# Side-chain preferences of a minibinder against a SnoaL-like protein

The target was a SnoaL-like protein from Actinomycetes, possibly a single domain of the full protein. Its binding site consisted mainly of β-strands, with neighboring loops.

Target sequence: MDAQRAAADVGLDGRVFVGVSNSADGDVGGETRFAYHQDGAVVWAEYAGGAVARGYLVGTRSGAELTFRYVHLDRDGATASGRCTSRVVVLPDGRLELHEEWAWESRPGAGRSVVAETRDAPPPRSAPNPL

Starting 69-residue minibinder: SLEDLFWDLIDAVSIEDQEKARELIKEIMKEDPSILSAEDFIEGFEKNGVVLNPIGEERVAEAFEEVQQ

The predicted pose of the binder on its target:
């Protein structure tokens, strides 16, 4: 199977990701975990860890590309929000990565990040997805 | 830019493109001759606005060491 076609077809539901790299202005680090969900073209996730006390994202998927907005509360009690486009990448071992370009909406700044699928850590403690 | 090269390297090591990773590491060291060791290389990411987490650091350090052999 072509890796590009695999990336377009693979579902995100139930997958957990951790931070690999980020631009210096970003809040996501190696302790930040993302629990992804997907229903058709709708994607959402809860995330927490490191500088992020609680975060949520919601958006849409088209092929291998995600477009979403996110909001999180940092450990100092401040909120931050932004937008992101993310590209699904299938690794040689079958795990996924999300290669992302993000921009803050709550403040100036933009950057890139990579998060990688993990099976070794429990999902982040978060509120149930309410809606 | 040097930041762009570091991001290209992150992408290449992620998909295990060893030939591209080697090419990029050599180009990075050419662009910044102060990079002489693995420690210098890792510090180069932060100096150029790229934060590596432990997984990312392990990947790029391994690739760097392979070029040195």
């Amino acid at each position: 199977m072509d890796a590009q076609r695999a990336a377009a077809d693979v579902g995100l539901d139930g997958r957990v990701f951790v931070g690999v790299s980020n631009s210096a202005d970003g809040d996501v680090g190696g302790e930040t975990r993302f629990a992804y969900h997907q229903d058709g073209a709708v994607v959402w996730a809860e995330y927490a860890g490191g500088a992020v006390a609680r975060g949520y994202l919601v958006g849409t998927r088209s092929g291998a590309e995600l477009t979403f907005r996110y909001v999180h509360l940092d450990r100092d009690g401040a909120t931050a929000s932004g937008r992101c486009t993310s590209r699904v990448v299938v690794l040689p071992d079958g795990r996924l990565e999300l290669h992302e370009e993000w921009a803050w909406e709550s403040r100036p700044g933009a950057g890139r990040s990579v998060v990688a699928e993990t099976r070794d850590a429990p999902p982040p403690r978060s509120a149930p997805n309410p809606l | 830019s040097l930041e762009d090269l570091f991001w290209d390297l992150i992408d290449a090591v992620s998909i295990e493109d060893q030939e591209k990773a080697r090419e990029l590491i050599k180009e990075i060291m050419k662009e910044d001759p102060s990079i002489l060791s693995a420690e210098d290389f890792i510090e180069g990411f932060e100096k150029n606005g790229v934060v590596l987490n432990p997984i990312g650091e392990e990947r790029v350090a391994e690739a760097f060491e392979e070029v040195q052999q």

All structures were computed, and every effect on binding described here is a prediction, not a measurement.

In the starting complex, the binder's first helix lay across target Ser21, Glu97, His99 and Arg112. Binder Gly49, Val51 and Asn53 formed backbone hydrogen bonds with target Ala24, Asn22 and Val20, respectively. Each mutant was built on and compared with the template, the best design at that point. All edits were to the binder.

## The binder's first helix and strand

The first mutant was I15E/E16V/G56Q. Ile15, in helix 1, grazed target Val89 and Pro92, the adjacent loop residue Glu16 rested on Pro92, and Gly56, in helix 4, lay near target Val20. The mutant came out far behind in the prediction and could not be placed reliably on the target. A charge beside nonpolar residues or crowding at position 56 may have contributed, but the edits could not be separated.

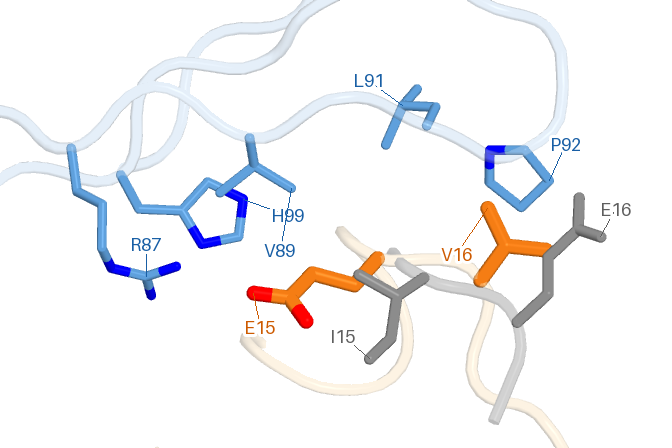
I15E and E16V, overlaid on the earlier design's pose near target Val89 and Pro92, with old side chains gray, new ones orange and target residues blue. Only one of the repeated predictions is pictured each time, with dashes for its possible hydrogen bonds; a bond that most other predictions lack is treated as absent in the text.

L52V/N53T/I55V altered the strand and the residues after it. Leu52 brushed target Val20 and Ser21, Asn53 hydrogen-bonded to the backbone of Gly19, Val20 and Gly30, and Ile55 leaned on Val20. This was a much poorer predicted binder, again without a dependable pose. Shorter or more compact side chains may have left the Val20 region poorly covered.

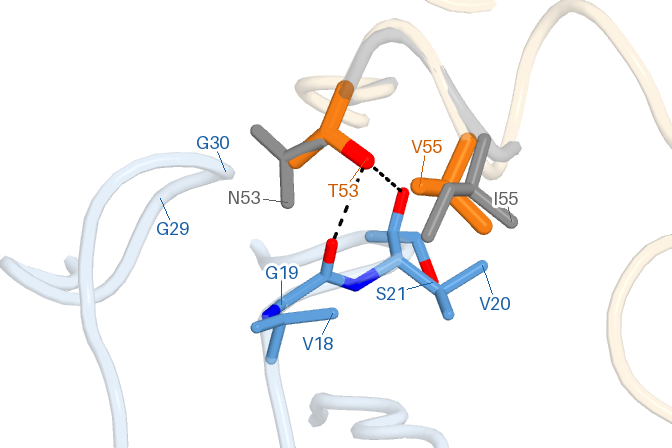
N53T and I55V beside target Gly19, Val20 and Gly30.

D11Y/I15V changed helix 1, where Asp11 formed a hydrogen bond to target His99 and a salt bridge to Arg112, and Ile15 skimmed Val89 and Pro92. The mutant came out ahead in the prediction and became the template. Tyr11 lay against His99, Val15 kept the light contacts, and binder Asp4 now paired with Arg112, although Asn53 no longer rested on Gly19. Aromatic packing with the salt bridge relocated was a plausible explanation, but neither edit was tested alone.

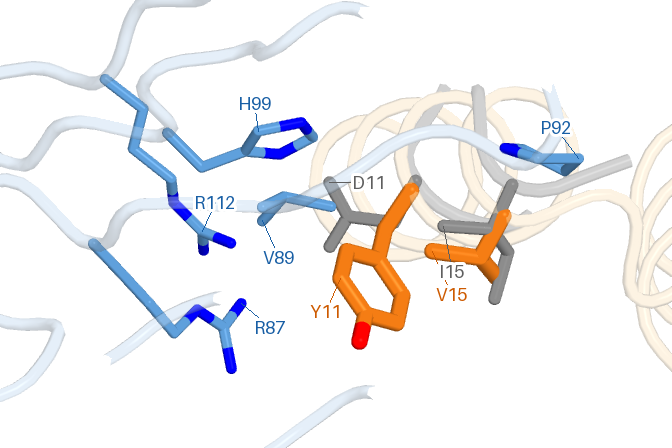
D11Y and I15V facing target Val89, Pro92, His99 and Arg112.

N53F replaced the loop asparagine, which hydrogen-bonded to the backbone of target Gly19 and Val20 and touched Val20 and Gly30. By the model, the mutant was far more likely to bind, and it was adopted as the template. Phe53 kept the main-chain bond to Val20 and spread over Gly19 through Asn22 and Val28 through Gly30. Glycines leave the backbone exposed, and covering this surface with a flat ring probably outweighed the lost polar bond.

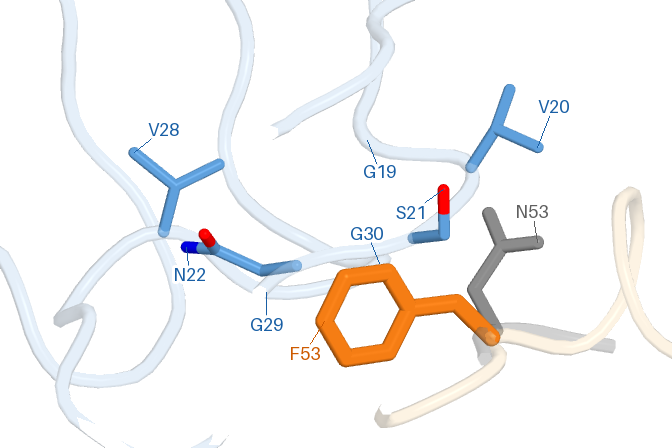
N53F against target Gly19 to Asn22 and Val28 to Gly30.

## The binder's helices and the target's Ser21–Arg112 surface

F41L changed a helix 3 residue with no persistent target contact. Predicted binding was essentially unchanged, and the template was kept. Leu41 also stayed clear of the target, while binder Tyr11 traded a contact it by then had with Val89 for one with Val114.

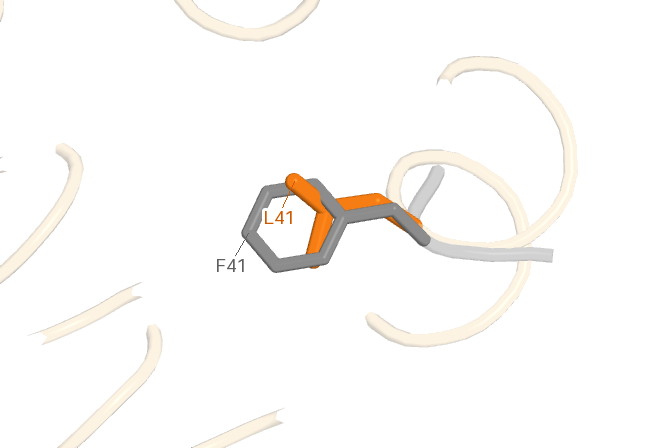
F41L, with no target residue close enough to draw.

V13K/I25T put polar residues at positions in helices 1 and 2 that did not engage the target. The mutant came out level in the prediction and was not retained. Neither new side chain reached the target, and an added contact between binder Trp7 and target Val114 brought no evident benefit.

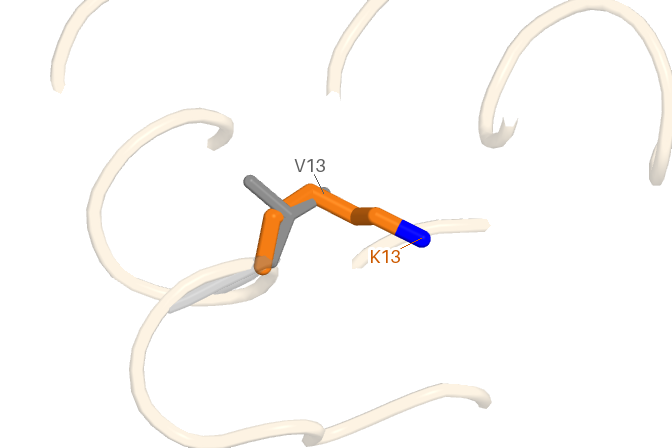
V13K, with no target residue in range.

E31R/A38P reversed a charge in helix 2 and placed a proline in helix 3, both at sites without stable target contacts. It was about as likely to bind as the template, by the model, and was set aside. Both positions remained outside the interface, which probably explained the tolerance.

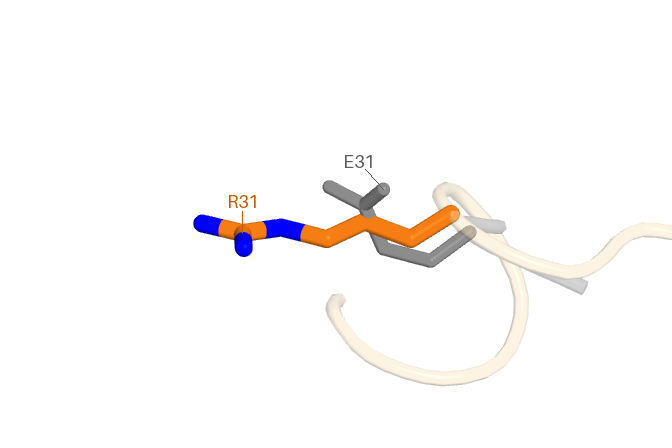
E31R, with no target residue nearby.

W7Q replaced the helix 1 tryptophan that lay across target Ser21, Asn22, Arg112 and Ser113. The result was a much poorer predicted binder. Gln7 hydrogen-bonded to Ser23 but, of the former partners, kept only Arg112. The Arg112 salt bridge passed from binder Asp4 to Asp8, and Tyr11 lost Val89. A slim amide apparently could not replace the broad indole surface.

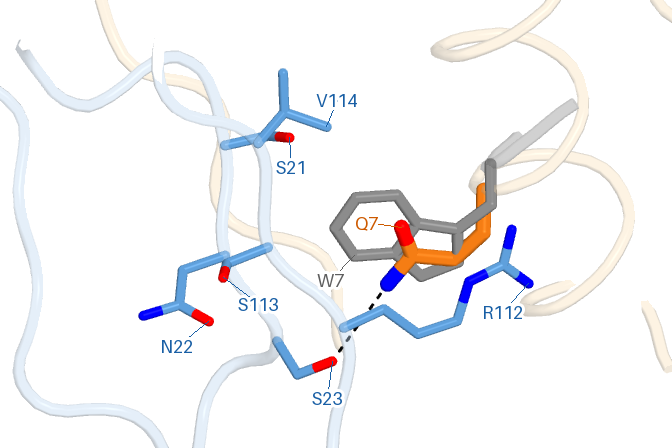
W7Q near target Ser21, Asn22, Ser23, Arg112 and Ser113.

W7Y exchanged the same tryptophan, with the same contacts, for a smaller aromatic residue. This mutant fell far behind in the prediction. Tyr7 touched Arg112 and hydrogen-bonded to Ser23 and the Arg112 backbone, but lost Ser21, Asn22 and Ser113. Together, the two substitutions suggested that coverage mattered more here than added hydrogen bonds, and that a single ring was insufficient.

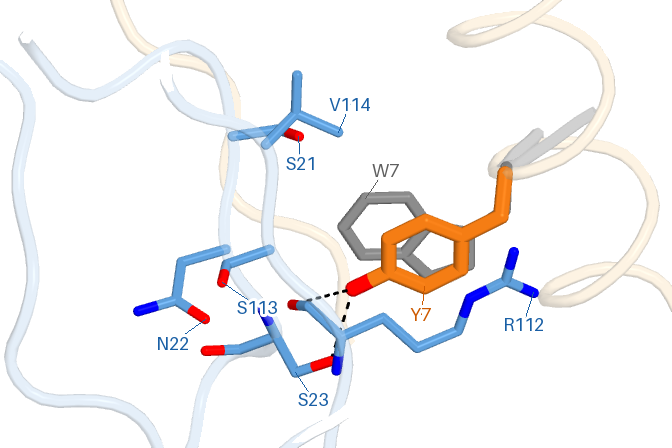
W7Y near target Ser21, Ser23, Arg112 and Ser113.

I25T/G44S/E46R changed one residue in helix 2 and two in helix 3, none in steady contact with the target. The mutant was a better predicted binder and became the template. The new residues made no lasting target contacts either, so the interface did not explain the gain. An indirect effect on the fold or overall charge was possible, and no single edit could be credited.

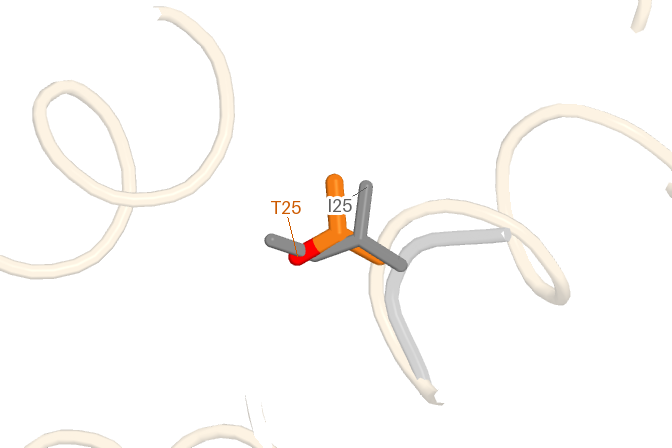
I25T, with no target residue close enough to show.

## The target's Val20 strand and Val89–His99 surface

L52Y/F53M changed Leu52, which lightly touched target Val20 and Ser21, and Phe53, which covered the glycine-rich patch. By the model, the mutant was much less likely to bind. Tyr52 sat more fully on Val20 and Ser21. Met53 kept Val20, Gly29 and Gly30 but gave up Gly19, Ser21, Asn22 and Val28. A flexible chain probably covered the patch less well than a ring, though Tyr52 may have shared the blame.

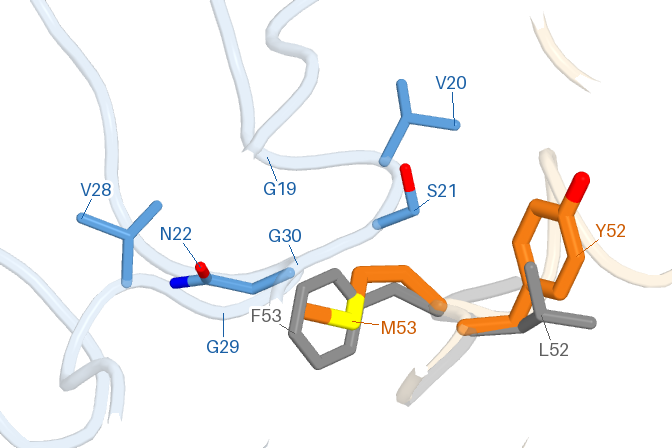
L52Y and F53M beside target Val20, Ser21 and Val28 to Gly30.

E3K/Y11D/V15S lay along helix 1. Glu3 grazed target Ser23 and Arg112, Tyr11 rested on Val89 and His99, and Val15 brushed Val89 and Pro92. The prediction put this mutant far behind the template. Lys3 and Ser15 made no regular contact, Asp11 only skimmed Arg87 and His99, and the bridge from binder Asp4 to Arg112 disappeared. Lost nonpolar contact and a positive charge near Arg112 were both plausible causes.

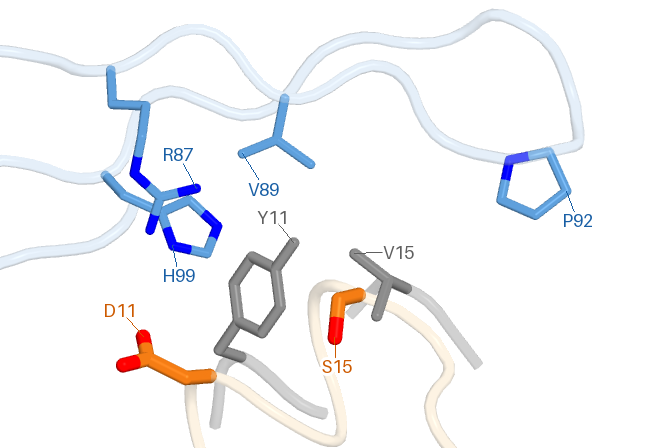
Y11D and V15S opposite target Arg87, Val89, Pro92 and His99.

L36Y altered a loop residue that had no sustained target contact. It was neither a better nor a poorer predicted binder, and the template stood. Tyr36 did not engage the target, so the ring presumably had nothing there to cover.

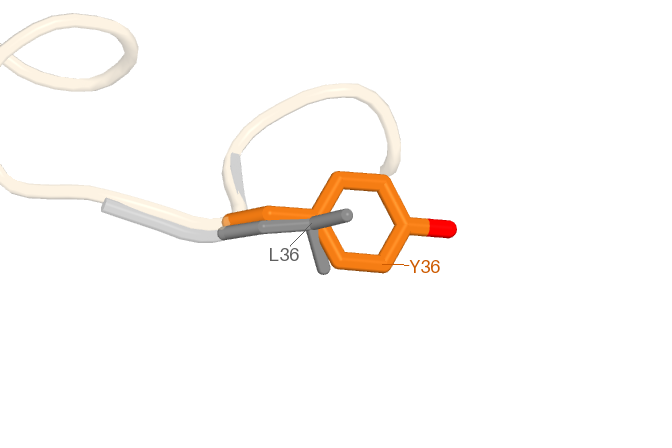
L36Y, with no target residue within drawing range.

## The target's charged residues and neighboring strands

V15A/R59W trimmed Val15, at the margin of target Val89 and Pro92, and replaced Arg59 of helix 4, which formed a salt bridge with target Glu97 despite the nearby positive charge of Arg95. The mutant was a far poorer predicted binder. Trp59 lay against Val20 and Glu97, Ala15 lost touch with the target, and binder Tyr11 left Val89. The new packing apparently did not offset the lost ion pair and reduced coverage of Val89.

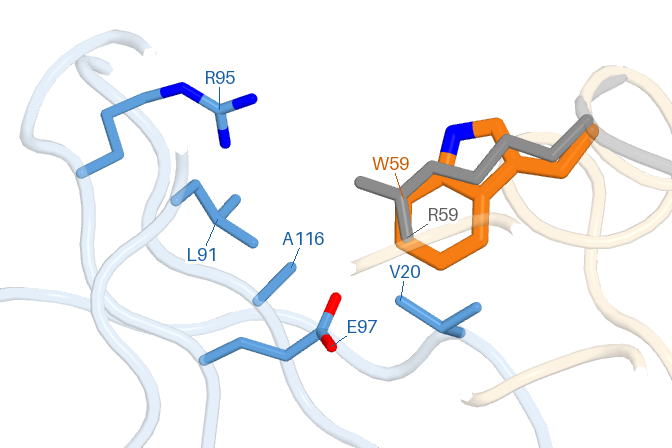
R59W among target Val20, Arg95 and Glu97.

D4W/W7Y changed Asp4, the salt-bridge partner of target Arg112, and Trp7, which spanned Ser21, Asn22, Arg112 and Ser113. This mutant came out behind in the prediction. Both new rings touched Arg112 and Tyr7 hydrogen-bonded to Ser23, but the ion pair and the other Trp7 contacts were gone. Trp4 may have softened the loss seen with W7Y alone, although the templates differed.

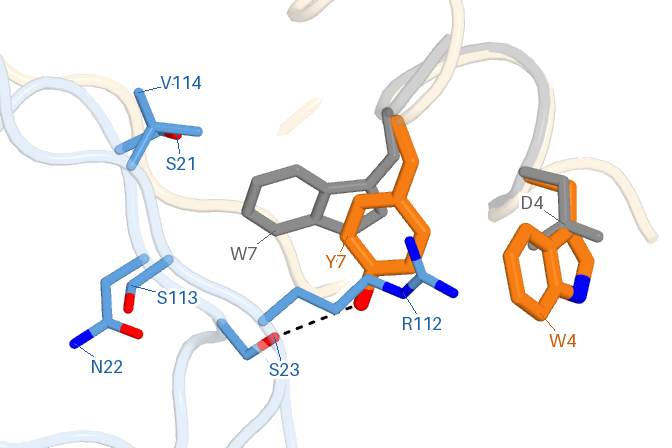
D4W and W7Y around target Ser23 and Arg112.

D4Q/Y11V/F53N altered the partner of target Arg112, the ring on Val89 and His99, and the ring on the glycine-rich patch. Binding was far less likely, by the model. Gln4 only grazed Arg112, and Val11 reached only His99. Asn53 regained its hydrogen bonds to the target backbone but missed Ser21, Asn22 and Val28. Reversing N53F probably accounted for part of the loss.

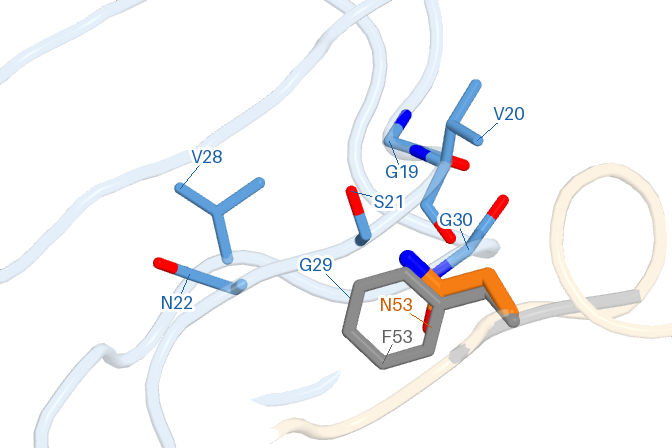
F53N over target Gly19 to Asn22 and Val28 to Gly30.

I10V/Y11N/L52F changed Ile10, which brushed target Ser21 and Val114, Tyr11, on Val89 and His99, and Leu52, near Val20 and Ser21. The mutant finished far behind in the prediction. Val10 kept the light contacts, Phe52 rested on Ser21, and Asn11 hydrogen-bonded to His99 without covering Val89. This again suggested a preference for a ring at position 11, though the edit was not isolated.

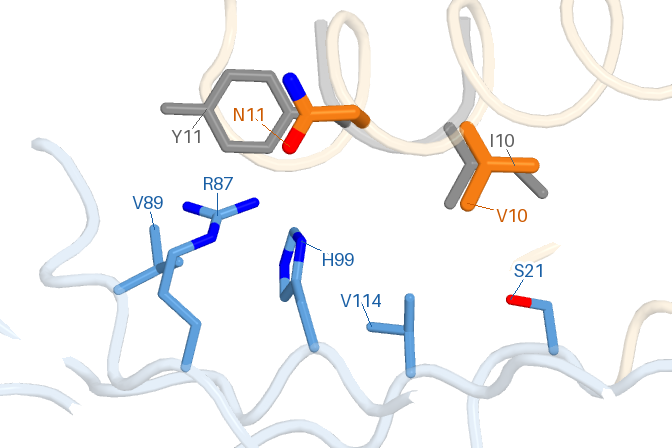
I10V and Y11N near target Ser21, Val89, His99 and Val114.

R59A removed the side chain that paired with target Glu97 beside Arg95. The mutant was a poorer predicted binder. Ala59 made no stable contact, and binder Ile55 lost Val20, while Trp7 gained Val114. The attraction to Glu97 seemed to outweigh any repulsion from Arg95, consistent with the mutant containing R59W.

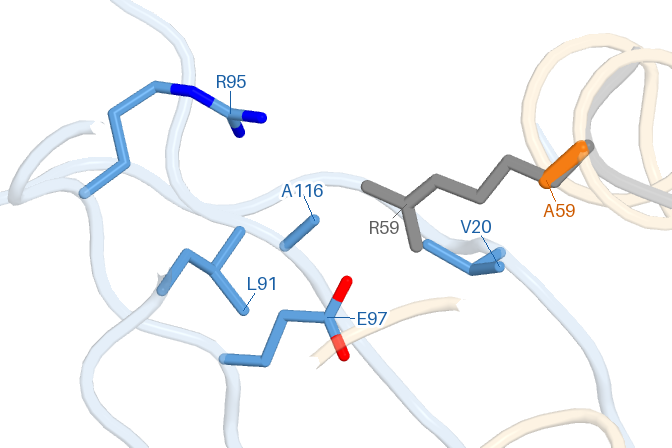
R59A near target Val20, Arg95 and Glu97.

## The complete interface

The best design carried D11Y/I15V/I25T/G44S/E46R/N53F. It was a far better predicted binder than the starting design, and its interface was modeled with confidence.

Final sequence: SLEDLFWDLIYAVSVEDQEKARELTKEIMKEDPSILSAEDFIESFRKNGVVLFPIGEERVAEAFEEVQQ

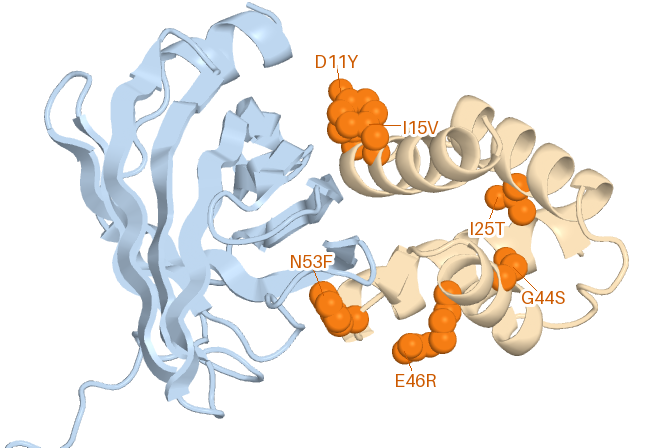
The final complex, with the target pale blue, the binder pale orange and side chains that differ from the start as orange spheres.

The predictions favored broad aromatic side chains laid over the target's strands. Single edits supported tryptophan at binder position 7, across target Ser21, Asn22, Arg112 and Ser113, and phenylalanine at 53, over the glycine-rich patch around Val20. Tyrosine at 11, on Val89 and His99, was supported only by combined edits.

Among charged residues, the predictions favored arginine at binder position 59 opposite target Glu97 and, less certainly, aspartate at 4 opposite Arg112. The best design also kept backbone hydrogen bonds from positions 49, 51 and 53, a hydrogen bond from Ser14 to target Glu97, and contacts of Glu16 with target Pro92 and Ile55 with target Val20.

The changes to avoid, by the model, were smaller or more flexible side chains at 7, 11 and 53, even those offering hydrogen bonds, and loss of the charge at 59. Larger rings at 52 and small or charged residues at 15 appeared only in poorer predicted binders, always alongside other edits.